The surface this nanobody covers lies near the C-terminal end of CcmA, a cell shape determination protein from an unclassified member of the Pelagibacteraceae. It is made mostly of β-strands, whose backbone offers hydrogen bonds and whose side chains mix greasy isoleucines and a leucine with serines and aspartates.

The target sequence, which may be a single domain of the protein: MSIFGNKEKEQNSSEEKFTFPHASEDQVNQSTLAQDIQIHGSVEAKDYINFDGSITGTIKAKTVNLGRSSYVKGSVTADQITVEGEVDGDIQGKDVYIKSSAKIKGTIRYSNIDIQDGSIINADLTIS

The starting nanobody: QVQLQESGGGLVQPGGSLRLSCAASGSGIRIILMGWYRQTPGNQRELVATINNKGRTSYADSLKGRFTISRENAENTVYLQMNSLKPEDTAIYYCKYLLSGGTGRAYNYWGQGTQVTVSS

Predicted complex (target, then binder):
């Protein structure tokens, strides 16, 4: 279950010293769509989408994680894309991670790609 | 069983050229993607160029125009022609093949690496 990520546990940091660890960051929003959701259309978020449902259409965010139960027919665009589910269509990302459970048909455009052993790839792979 | 054999590395002066090759052997090979990567000590392997099973090529932006990837279908061999070499091209160069097995699943195979050294 995804929820709000590193949101403020303390923000304003201007106080620094401490350490880095806290320094402080922009708020990061996470949107999670569970496996029982079915969408016909577009899903767009500013930061993160964790998608485990079924969509015919488009997904766009800064980071998209497609879980094992996900099915996308259409396109996925993000700076970072991780795929554990099934995509029939187009993937456009800078850093693309294809996990061993993934099944992809169509096109993958990427700057960097990592494909784990065991995935099913019937796609045209092109650096963009 | 798939085996990769790289060759063509060596020592070359700045401005020179080298041609790397990588031959894949094994029965039942179905190639999805072939590529060259390079690595310097302490860093991750970085992509240099790829060529897919339809012959479409792609290159890392900083290397366009100096390096050319090509393939020879009959021999399951991929080549990297490297021209106008600079000292910063010094690295271990690895070939990588992404192959499809009889189950339709893809598997990565890496070569052992060949050293390219560009120095005066």
């Amino acid at each position: 279950m995804s929820i709000f990520g590193n949101k403020e546990k303390e923000q304003n940091s201007s106080e620094e010293k401490f350490t880095f660890p806290h320094a402080s960051e922009d708020q990061v929003n996470q949107s999670t769509l569970a496996q029982d959701i079915q969408i016909h259309g577009s899903v767009e978020a500013k930061d993160y989408i964790n998608f485990d449902g079924s969509i015919t259409g488009t997904i766009k965010a800064k980071t998209v994680n497609l879980g094992r139960s996900s099915y996308v027919k259409g396109s996925v665009t993000a700076d970072q894309i991780t795929v554990e589910g099934e995509v029939d269509g187009d993937i456009q990302g800078k850093d693309v991670y294809i996990k061993s459970s993934a099944k992809i048909k169509g096109t993958i455009r990427y700057s960097n790609i990592d494909i784990q052993d065991g995935s099913i790839i019937n796609a045209d792979l092109t650096i963009s | 069983q798939v085996q990769l054999q790289e060759s063509g590395g060596g020592l070359v002066q700045p401005g020179g050229s080298l041609r790397l090759s990588c031959a894949a052997s094994g029965s039942g090979i179905r190639i999805i993607l072939m590529g060259w990567y390079r690595q310097t000590p302490g860093n991750q392997r970085e992509l240099v160029a790829t060529i897919n099973n339809k012959g479409r090529t792609s290159y890392a932006d900083s290397l366009k125009g100096r390096f050319t990837i090509s393939r020879e279908n009959a021999e399951n061999t991929v080549y990297l022609q490297m021209n106008s070499l600079k000292p910063e091209d010094t690295a271990i160069y690895y070939c990588k093949y992404l192959l499809s097995g009889g189950t339709g699943r893809a598997y990565n195979y890496w070569g052992q690496g060949t050293q390219v050294t560009v120095s005066s």

Residues are numbered sequentially along each chain, not by an antibody scheme. Every structure and every verdict on binding here comes from prediction, and none has been measured. Each mutant is built on the best design so far and compared with it, and swaps are always in the nanobody.

The first mutant is Arg105→Pro, in CDR3. The arginine rests against the target's Gly118 and hydrogen-bonds to its backbone. This swap is likely a major setback, and the model no longer places the nanobody with any confidence. Proline cannot donate a hydrogen bond and restricts the backbone, either of which could unsettle the loop.

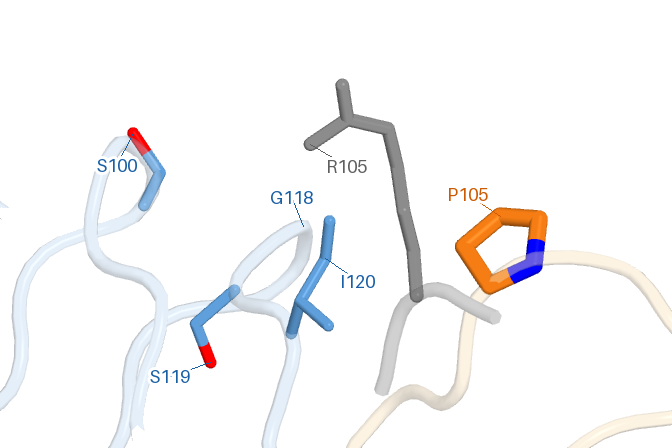
Arg105→Pro laid onto the earlier design's pose near the target's Gly118, Ser119 and Ile120, with the old side chain gray, the new one orange and target residues blue. In every panel, a dashed line is a polar contact in that particular model; the text counts only contacts that most of the models share.

Next comes Leu33→Val/Tyr107→His. Leu33 in CDR1 packs against the target's Leu125, while Tyr107 in CDR3 lies over its Asp117 and Gly118. With both applied, binding is presumably much reduced, and no reliable pose emerges. Each replacement is smaller, so lost packing is plausible, but the blame cannot be divided.

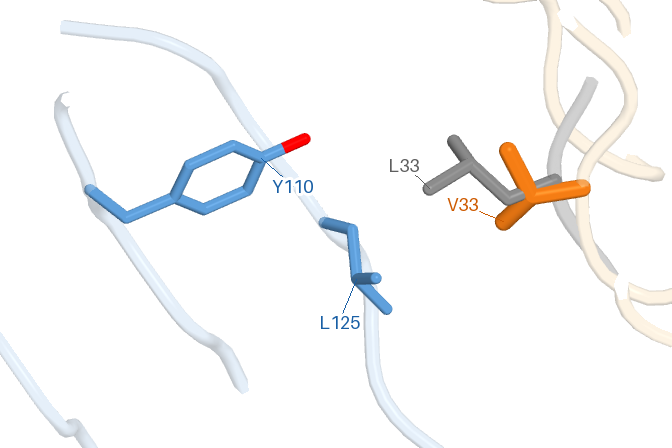
Leu33→Val beside the target's Tyr110 and Leu125.

Asn108→Asp alters a CDR3 residue that hydrogen-bonds to the target's Ile115 backbone and to Asp117. Modelled with the target, this variant is seemingly a far weaker binder, with no dependable placement. Aspartate keeps the shape of asparagine but trades its donor group for a negative charge, probably a poor neighbor for Asp117.

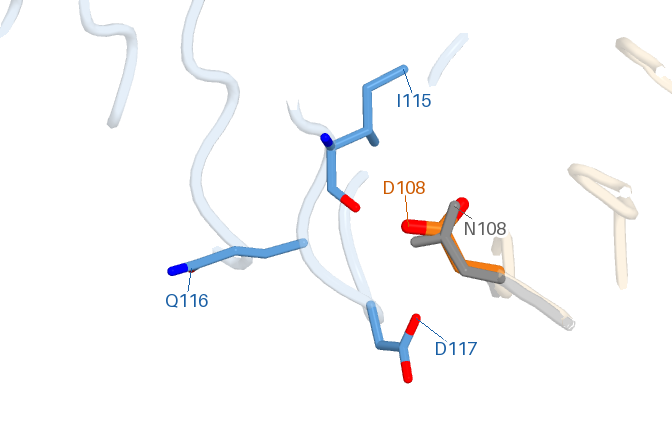
Asn108→Asp laid onto the earlier design's pose beside the target's Ile115, Gln116 and Asp117.

Gly104→Tyr/Tyr107→Ser moves bulk along CDR3. Gly104 only grazes the target's Ser119, Ile120 and Ile121, and Tyr107 covers Asp117 and Gly118. The pair is probably a setback, though the prediction leaves some doubt. Tyr104 makes a backbone hydrogen bond with the target's Ile121 and packs against Ile121 and Asn122, while Ser107 just brushes Asp117. The new contacts may not repay the loss of the ring at 107, or of glycine's flexibility.

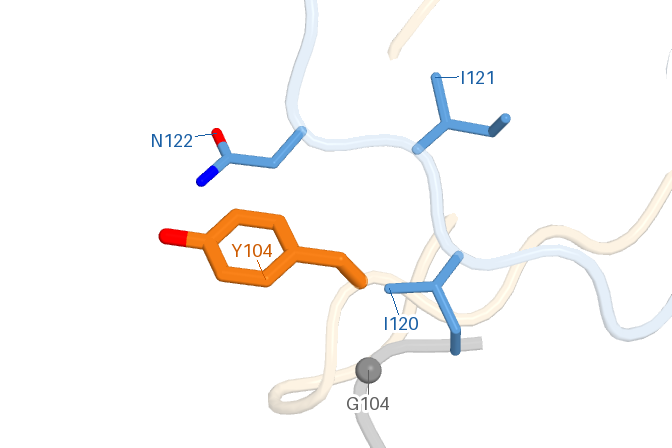
Gly104→Tyr beside the target's Ile120, Ile121 and Asn122.

Tyr59→Leu changes a CDR2 residue that scarcely reaches the target's Ile127. With it applied, binding is presumably maintained. The leucine makes no lasting contact, which suggests the ring contributed little. With nothing gained, the starting design stays.

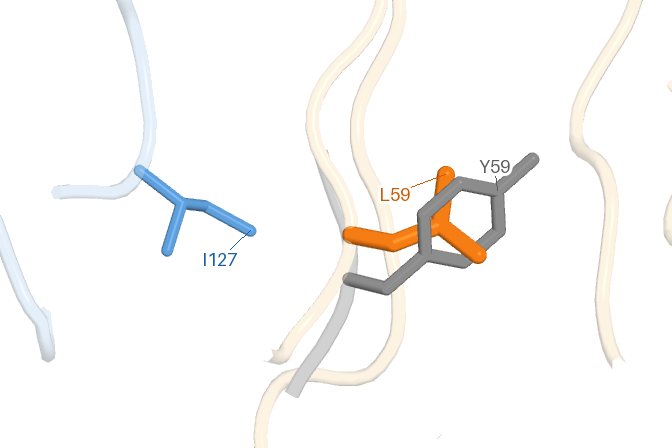
Tyr59→Leu near the target's Ile127.

Ala106→His enlarges a CDR3 residue whose backbone hydrogen-bonds with the backbone of the target's Gly118 and Ser119. The modelled variant is seemingly a much weaker binder and finds no convincing pose. Backbone pairing holds chains close together, and a ring may be hard to accommodate there.

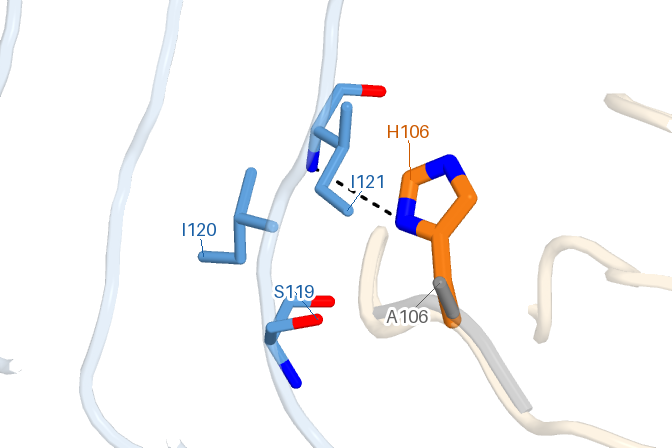
Ala106→His beside the target's Ser119, Ile120 and Ile121.

Ile32→Tyr/Asn52→Met takes on two light contacts: Ile32 in CDR1 skims the target's Ile121, and Asn52 in CDR2 skims its Asp124 and Leu125. The combination is likely a severe setback, leaving the pose uncertain. Both new side chains are larger and might crowd the interface, but such faint original contacts do little to explain the drop.

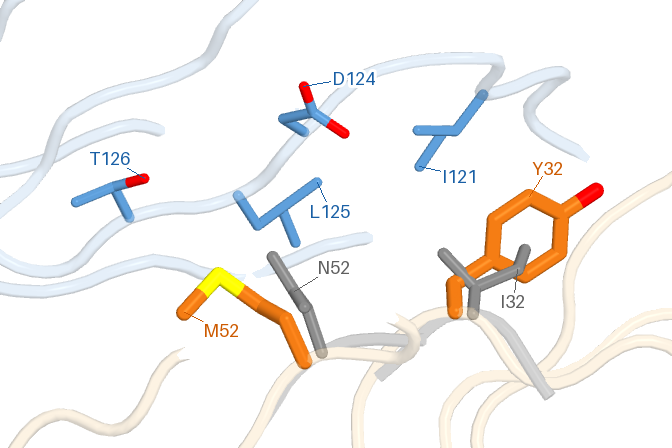
Ile32→Tyr/Asn52→Met near the target's Ile121, Asp124, Leu125 and Thr126.

In Arg56→Lys/Ser58→Gly, both swaps fall in CDR2. Arg56 forms a salt bridge with the target's Asp124, and Ser58 sits against Ile127 and hydrogen-bonds to its backbone. With these applied, binding is presumably enhanced, and this becomes the best design so far. Lys56 now leans on the target's Thr126, while Gly58 hardly meets Ile127. Giving up a salt bridge and a hydrogen bond would ordinarily look costly. Perhaps the slimmer residues let CDR2 settle more comfortably, though neither can take the credit alone.

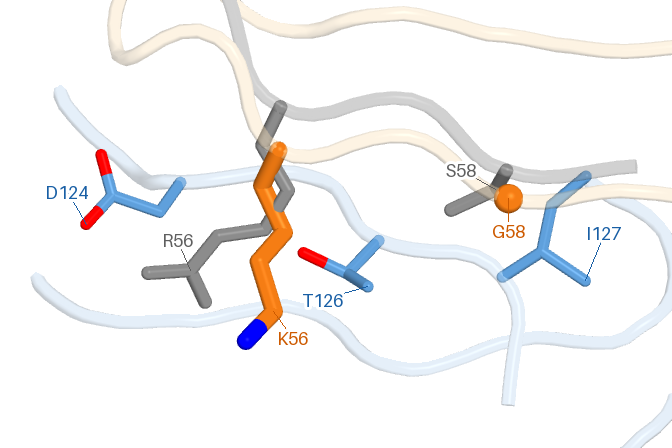
Arg56→Lys/Ser58→Gly beside the target's Asp124, Thr126 and Ile127.

Arg105→Val is tried on this new background, where the arginine bonds to the target's Gly118 backbone and packs against both Gly118 and Ile120. In the modelled complex, the variant is seemingly a weaker binder. Valine keeps only the packing on Gly118. The nanobody's Gly104 gains a backbone bond with the target's Ile121, but its Tyr107 slips off Gly118. Like proline, valine lacks arginine's reach and side-chain donors, which may be what this spot needs.

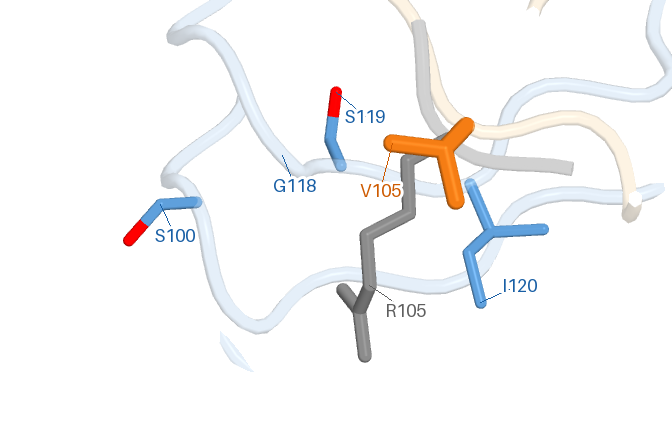
Arg105→Val near the target's Ser100, Gly118, Ser119 and Ile120.

Leu98→Tyr/Asn108→Ile changes two CDR3 residues that meet the target's Ile115, the leucine by packing and the asparagine by a hydrogen bond, alongside its bonds to Asp117. This is likely a large setback, with no trustworthy pose. Isoleucine, like aspartate earlier, lacks asparagine's side-chain donor. Tyrosine may also be too big at 98, but this mutant cannot separate the effects.

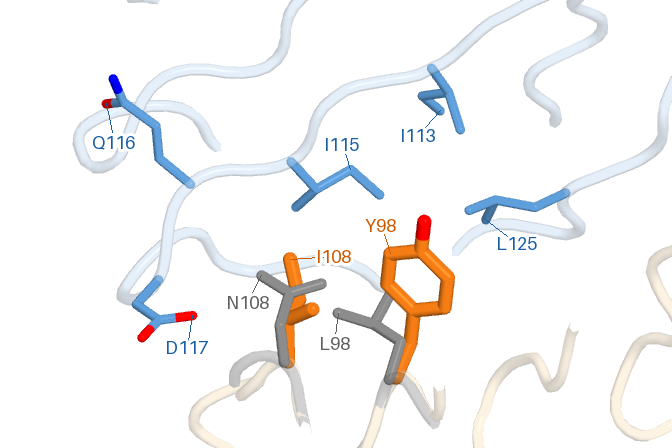
Leu98→Tyr/Asn108→Ile laid onto the earlier design's pose near the target's Ile113, Ile115 and Asp117.

Lys54→Tyr/Tyr107→Arg removes a positive charge from CDR2 and adds one to CDR3. Lys54 lies against the target's Asp124 in a salt bridge, and Tyr107 spans Asp117 and Gly118. With the pair applied, binding is presumably reduced. Tyr54 finds no stable partner, and Arg107 packs on Asp117 without forming a salt bridge, although the nanobody's Leu47 picks up the target's Tyr110. Leaving Asp124 without its lysine is a plausible cost, but the swap at 107 could matter too.

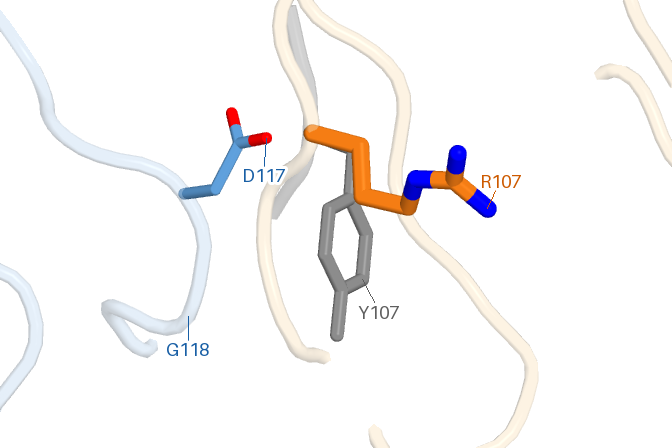
Tyr107→Arg beside the target's Asp117 and Gly118.

Thr57→Pro concerns a CDR2 residue with no regular contact with the target. The variant, modelled in complex, is seemingly a stronger binder and is carried forward. Proline makes no steady contact either, so contacts do not explain the gain. It may stiffen the backbone between the nanobody's Lys56 and Gly58 in a useful shape.

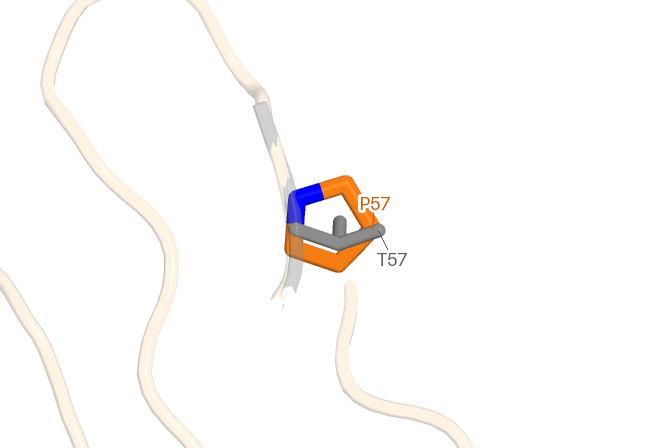
Thr57→Pro, with no target residue close enough to be drawn.

Ala106→Trp returns to the residue whose backbone pairs with the target's Gly118 and Ser119. It is likely a major setback. The pairing survives, and tryptophan adds packing against the target's Ile121 and a hydrogen bond to its backbone. Elsewhere, however, the nanobody's Ile32 shifts from Ile121 to Leu125, its Leu33 loses Leu125 and its Leu47 loses Ile127. The big ring appears to win its own contacts by dislodging others.

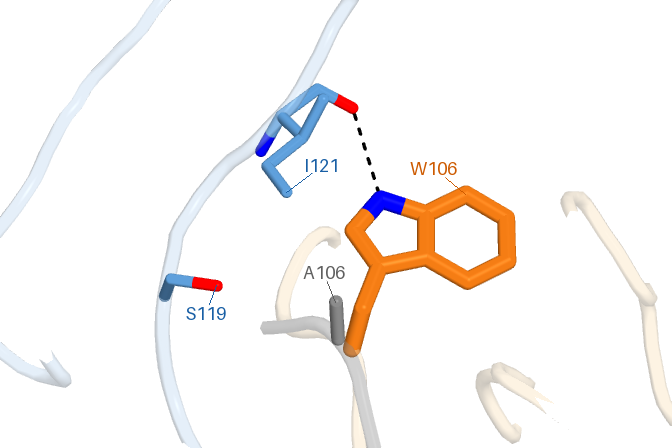
Ala106→Trp beside the target's Ser119 and Ile121.

Leu33→Pro replaces the CDR1 leucine that rests on the target's Leu125. With this swap, binding is presumably sharply reduced, and the model cannot settle on a pose. Proline shortens the hydrophobic reach, as valine did in the earlier pair, and may also distort the nanobody's backbone.

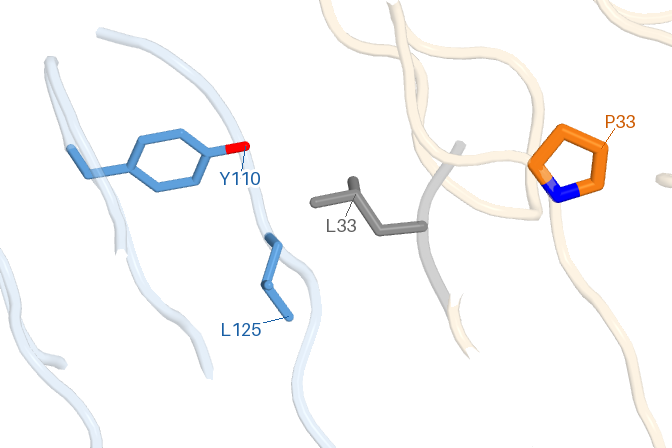
Leu33→Pro laid onto the earlier design's pose near the target's Tyr110 and Leu125.

Tyr59→Val revisits the CDR2 tyrosine at the fringe of the target's Ile127. This variant is seemingly a stronger binder in the model and becomes the best design so far. Valine touches Ile127 just as lightly, and the nanobody's Thr50 stops packing there, so the contacts offer no explanation. Leucine made no difference on the starting background. Valine's preference for extended backbone might help, or the neighboring swaps may have changed what fits.

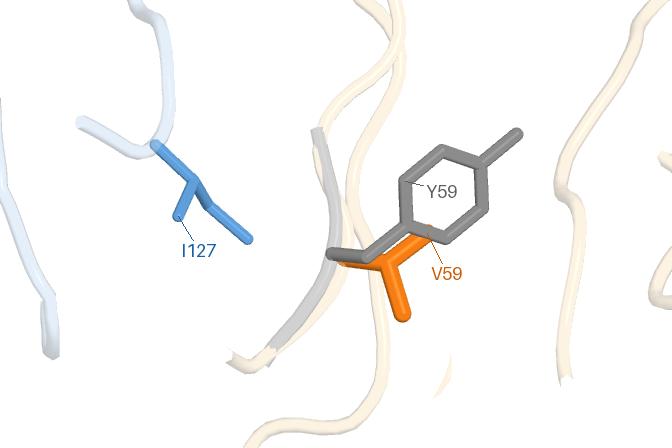
Tyr59→Val near the target's Ile127.

Gly58→Ala/Arg105→Trp enlarges a residue in each of two loops. Gly58 is at the edge of the target's Ile127, while Arg105 packs on Gly118 and Ile120 and bonds to the Gly118 backbone. Together they are likely a heavy setback. Ala58 presses on Ile127, and Trp105 keeps the packing but loses the hydrogen bond. The nanobody's Leu47 leaves the target's Tyr110 and Ile127 for Asn112, and its Ile32 loses Ile121 as Gly104 bonds to that residue's backbone. Either swap could be behind this rearrangement.

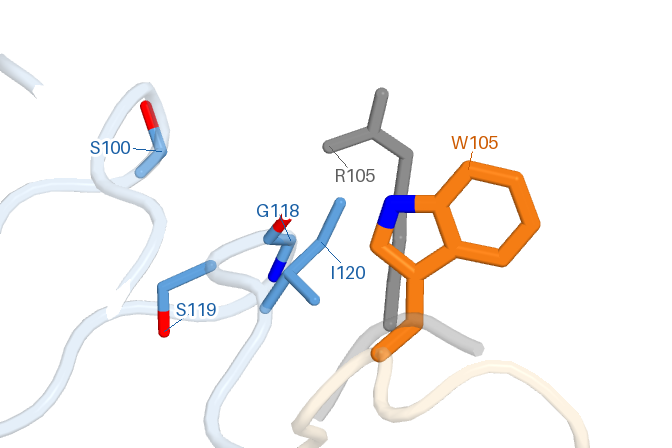
Arg105→Trp near the target's Ser100, Gly118, Ser119 and Ile120.

Gly58→Ala on its own adds just a methyl group where glycine skirts the target's Ile127. With it applied, binding is presumably much reduced, so the previous result need not be tryptophan's doing. Alanine packs against Ile127, and the nanobody's Leu47 again loses that contact. Serine coexisted with the Leu47 contact in the starting design, so it may be the remodelled CDR2, with Pro57 next door, that depends on glycine's small size or flexibility.

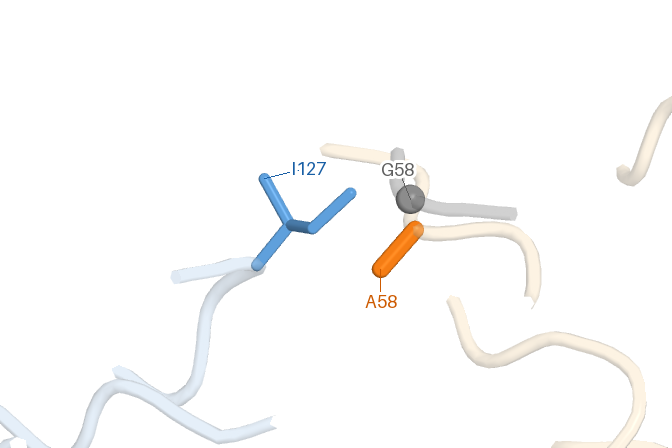
Gly58→Ala beside the target's Ile127.

Ala106→His is now tested alongside the CDR2 changes, with the alanine still backbone-paired to the target's Gly118 and Ser119. The modelled variant is seemingly a far weaker binder. This time there is a pose to inspect: histidine keeps the pairing, packs against the target's Ile120 and Ile121, and bonds to the Ile121 backbone, while the nanobody's Ile32 loses Ile121. As with tryptophan, a ring here seems to displace a useful contact.

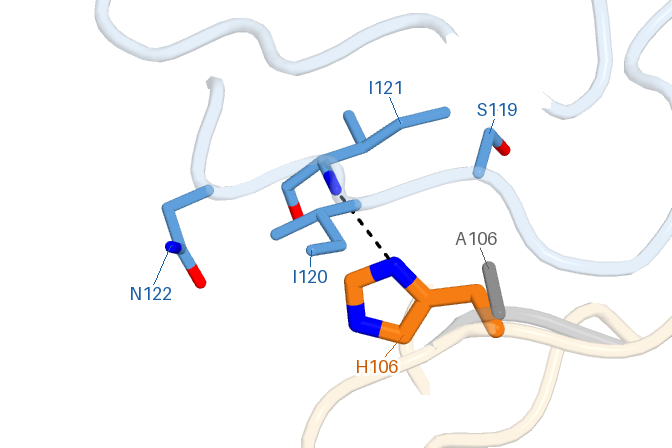
Ala106→His near the target's Ser119, Ile120, Ile121 and Asn122.

The best design overall carries Arg56→Lys/Thr57→Pro/Ser58→Gly/Tyr59→Val, a continuous stretch of CDR2. It is predicted to bind far better than the starting nanobody, with a confidently modelled interface.

Its sequence: QVQLQESGGGLVQPGGSLRLSCAASGSGIRIILMGWYRQTPGNQRELVATINNKGKPGVADSLKGRFTISRENAENTVYLQMNSLKPEDTAIYYCKYLLSGGTGRAYNYWGQGTQVTVSS

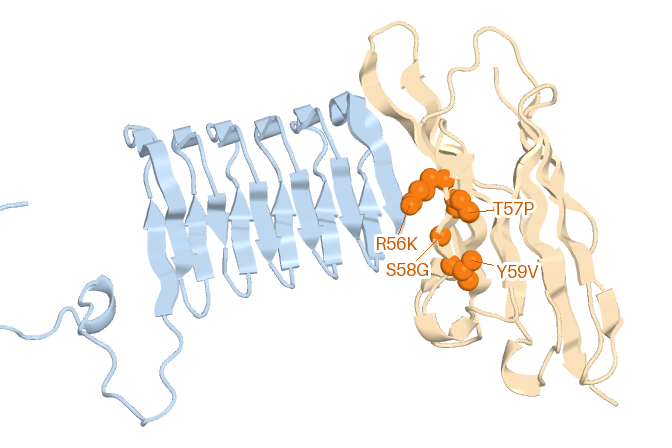
The whole final complex, with the target pale blue, the nanobody pale orange and the side chains that differ from the start shown as orange spheres.

For this target, the predictions favor a CDR3 that hydrogen-bonds along the stretch from Ile115 to Ser119. On the nanobody, that means a long donor side chain at 105, a small alanine at 106 and a neutral asparagine at 108. Leu98 on the target's Ile115 and Tyr107 on its Asp117 look worth keeping, though they were only changed in pairs.

The target's hydrophobic residues appear to suit moderate aliphatic partners: the nanobody's Ile32 on Ile121, Leu33 on Leu125, and Leu47 on Tyr110 and Ile127. CDR2 supplies polar support in the final model, with Thr50 bonding to the target's Tyr110, Asn52 to the Leu125 backbone and Lys54 to Asp124. Beyond those, the favored run is Lys56 against the target's Thr126, then proline, glycine and valine, which touch little and may mainly set the backbone's shape.

The predictions argue against proline at the nanobody's positions 33 and 105, a negative charge at 108, rings at 106, and even a methyl group at 58 in the final CDR2. Above all, they discourage adding bulk for the sake of a new contact when it costs the packing already in place.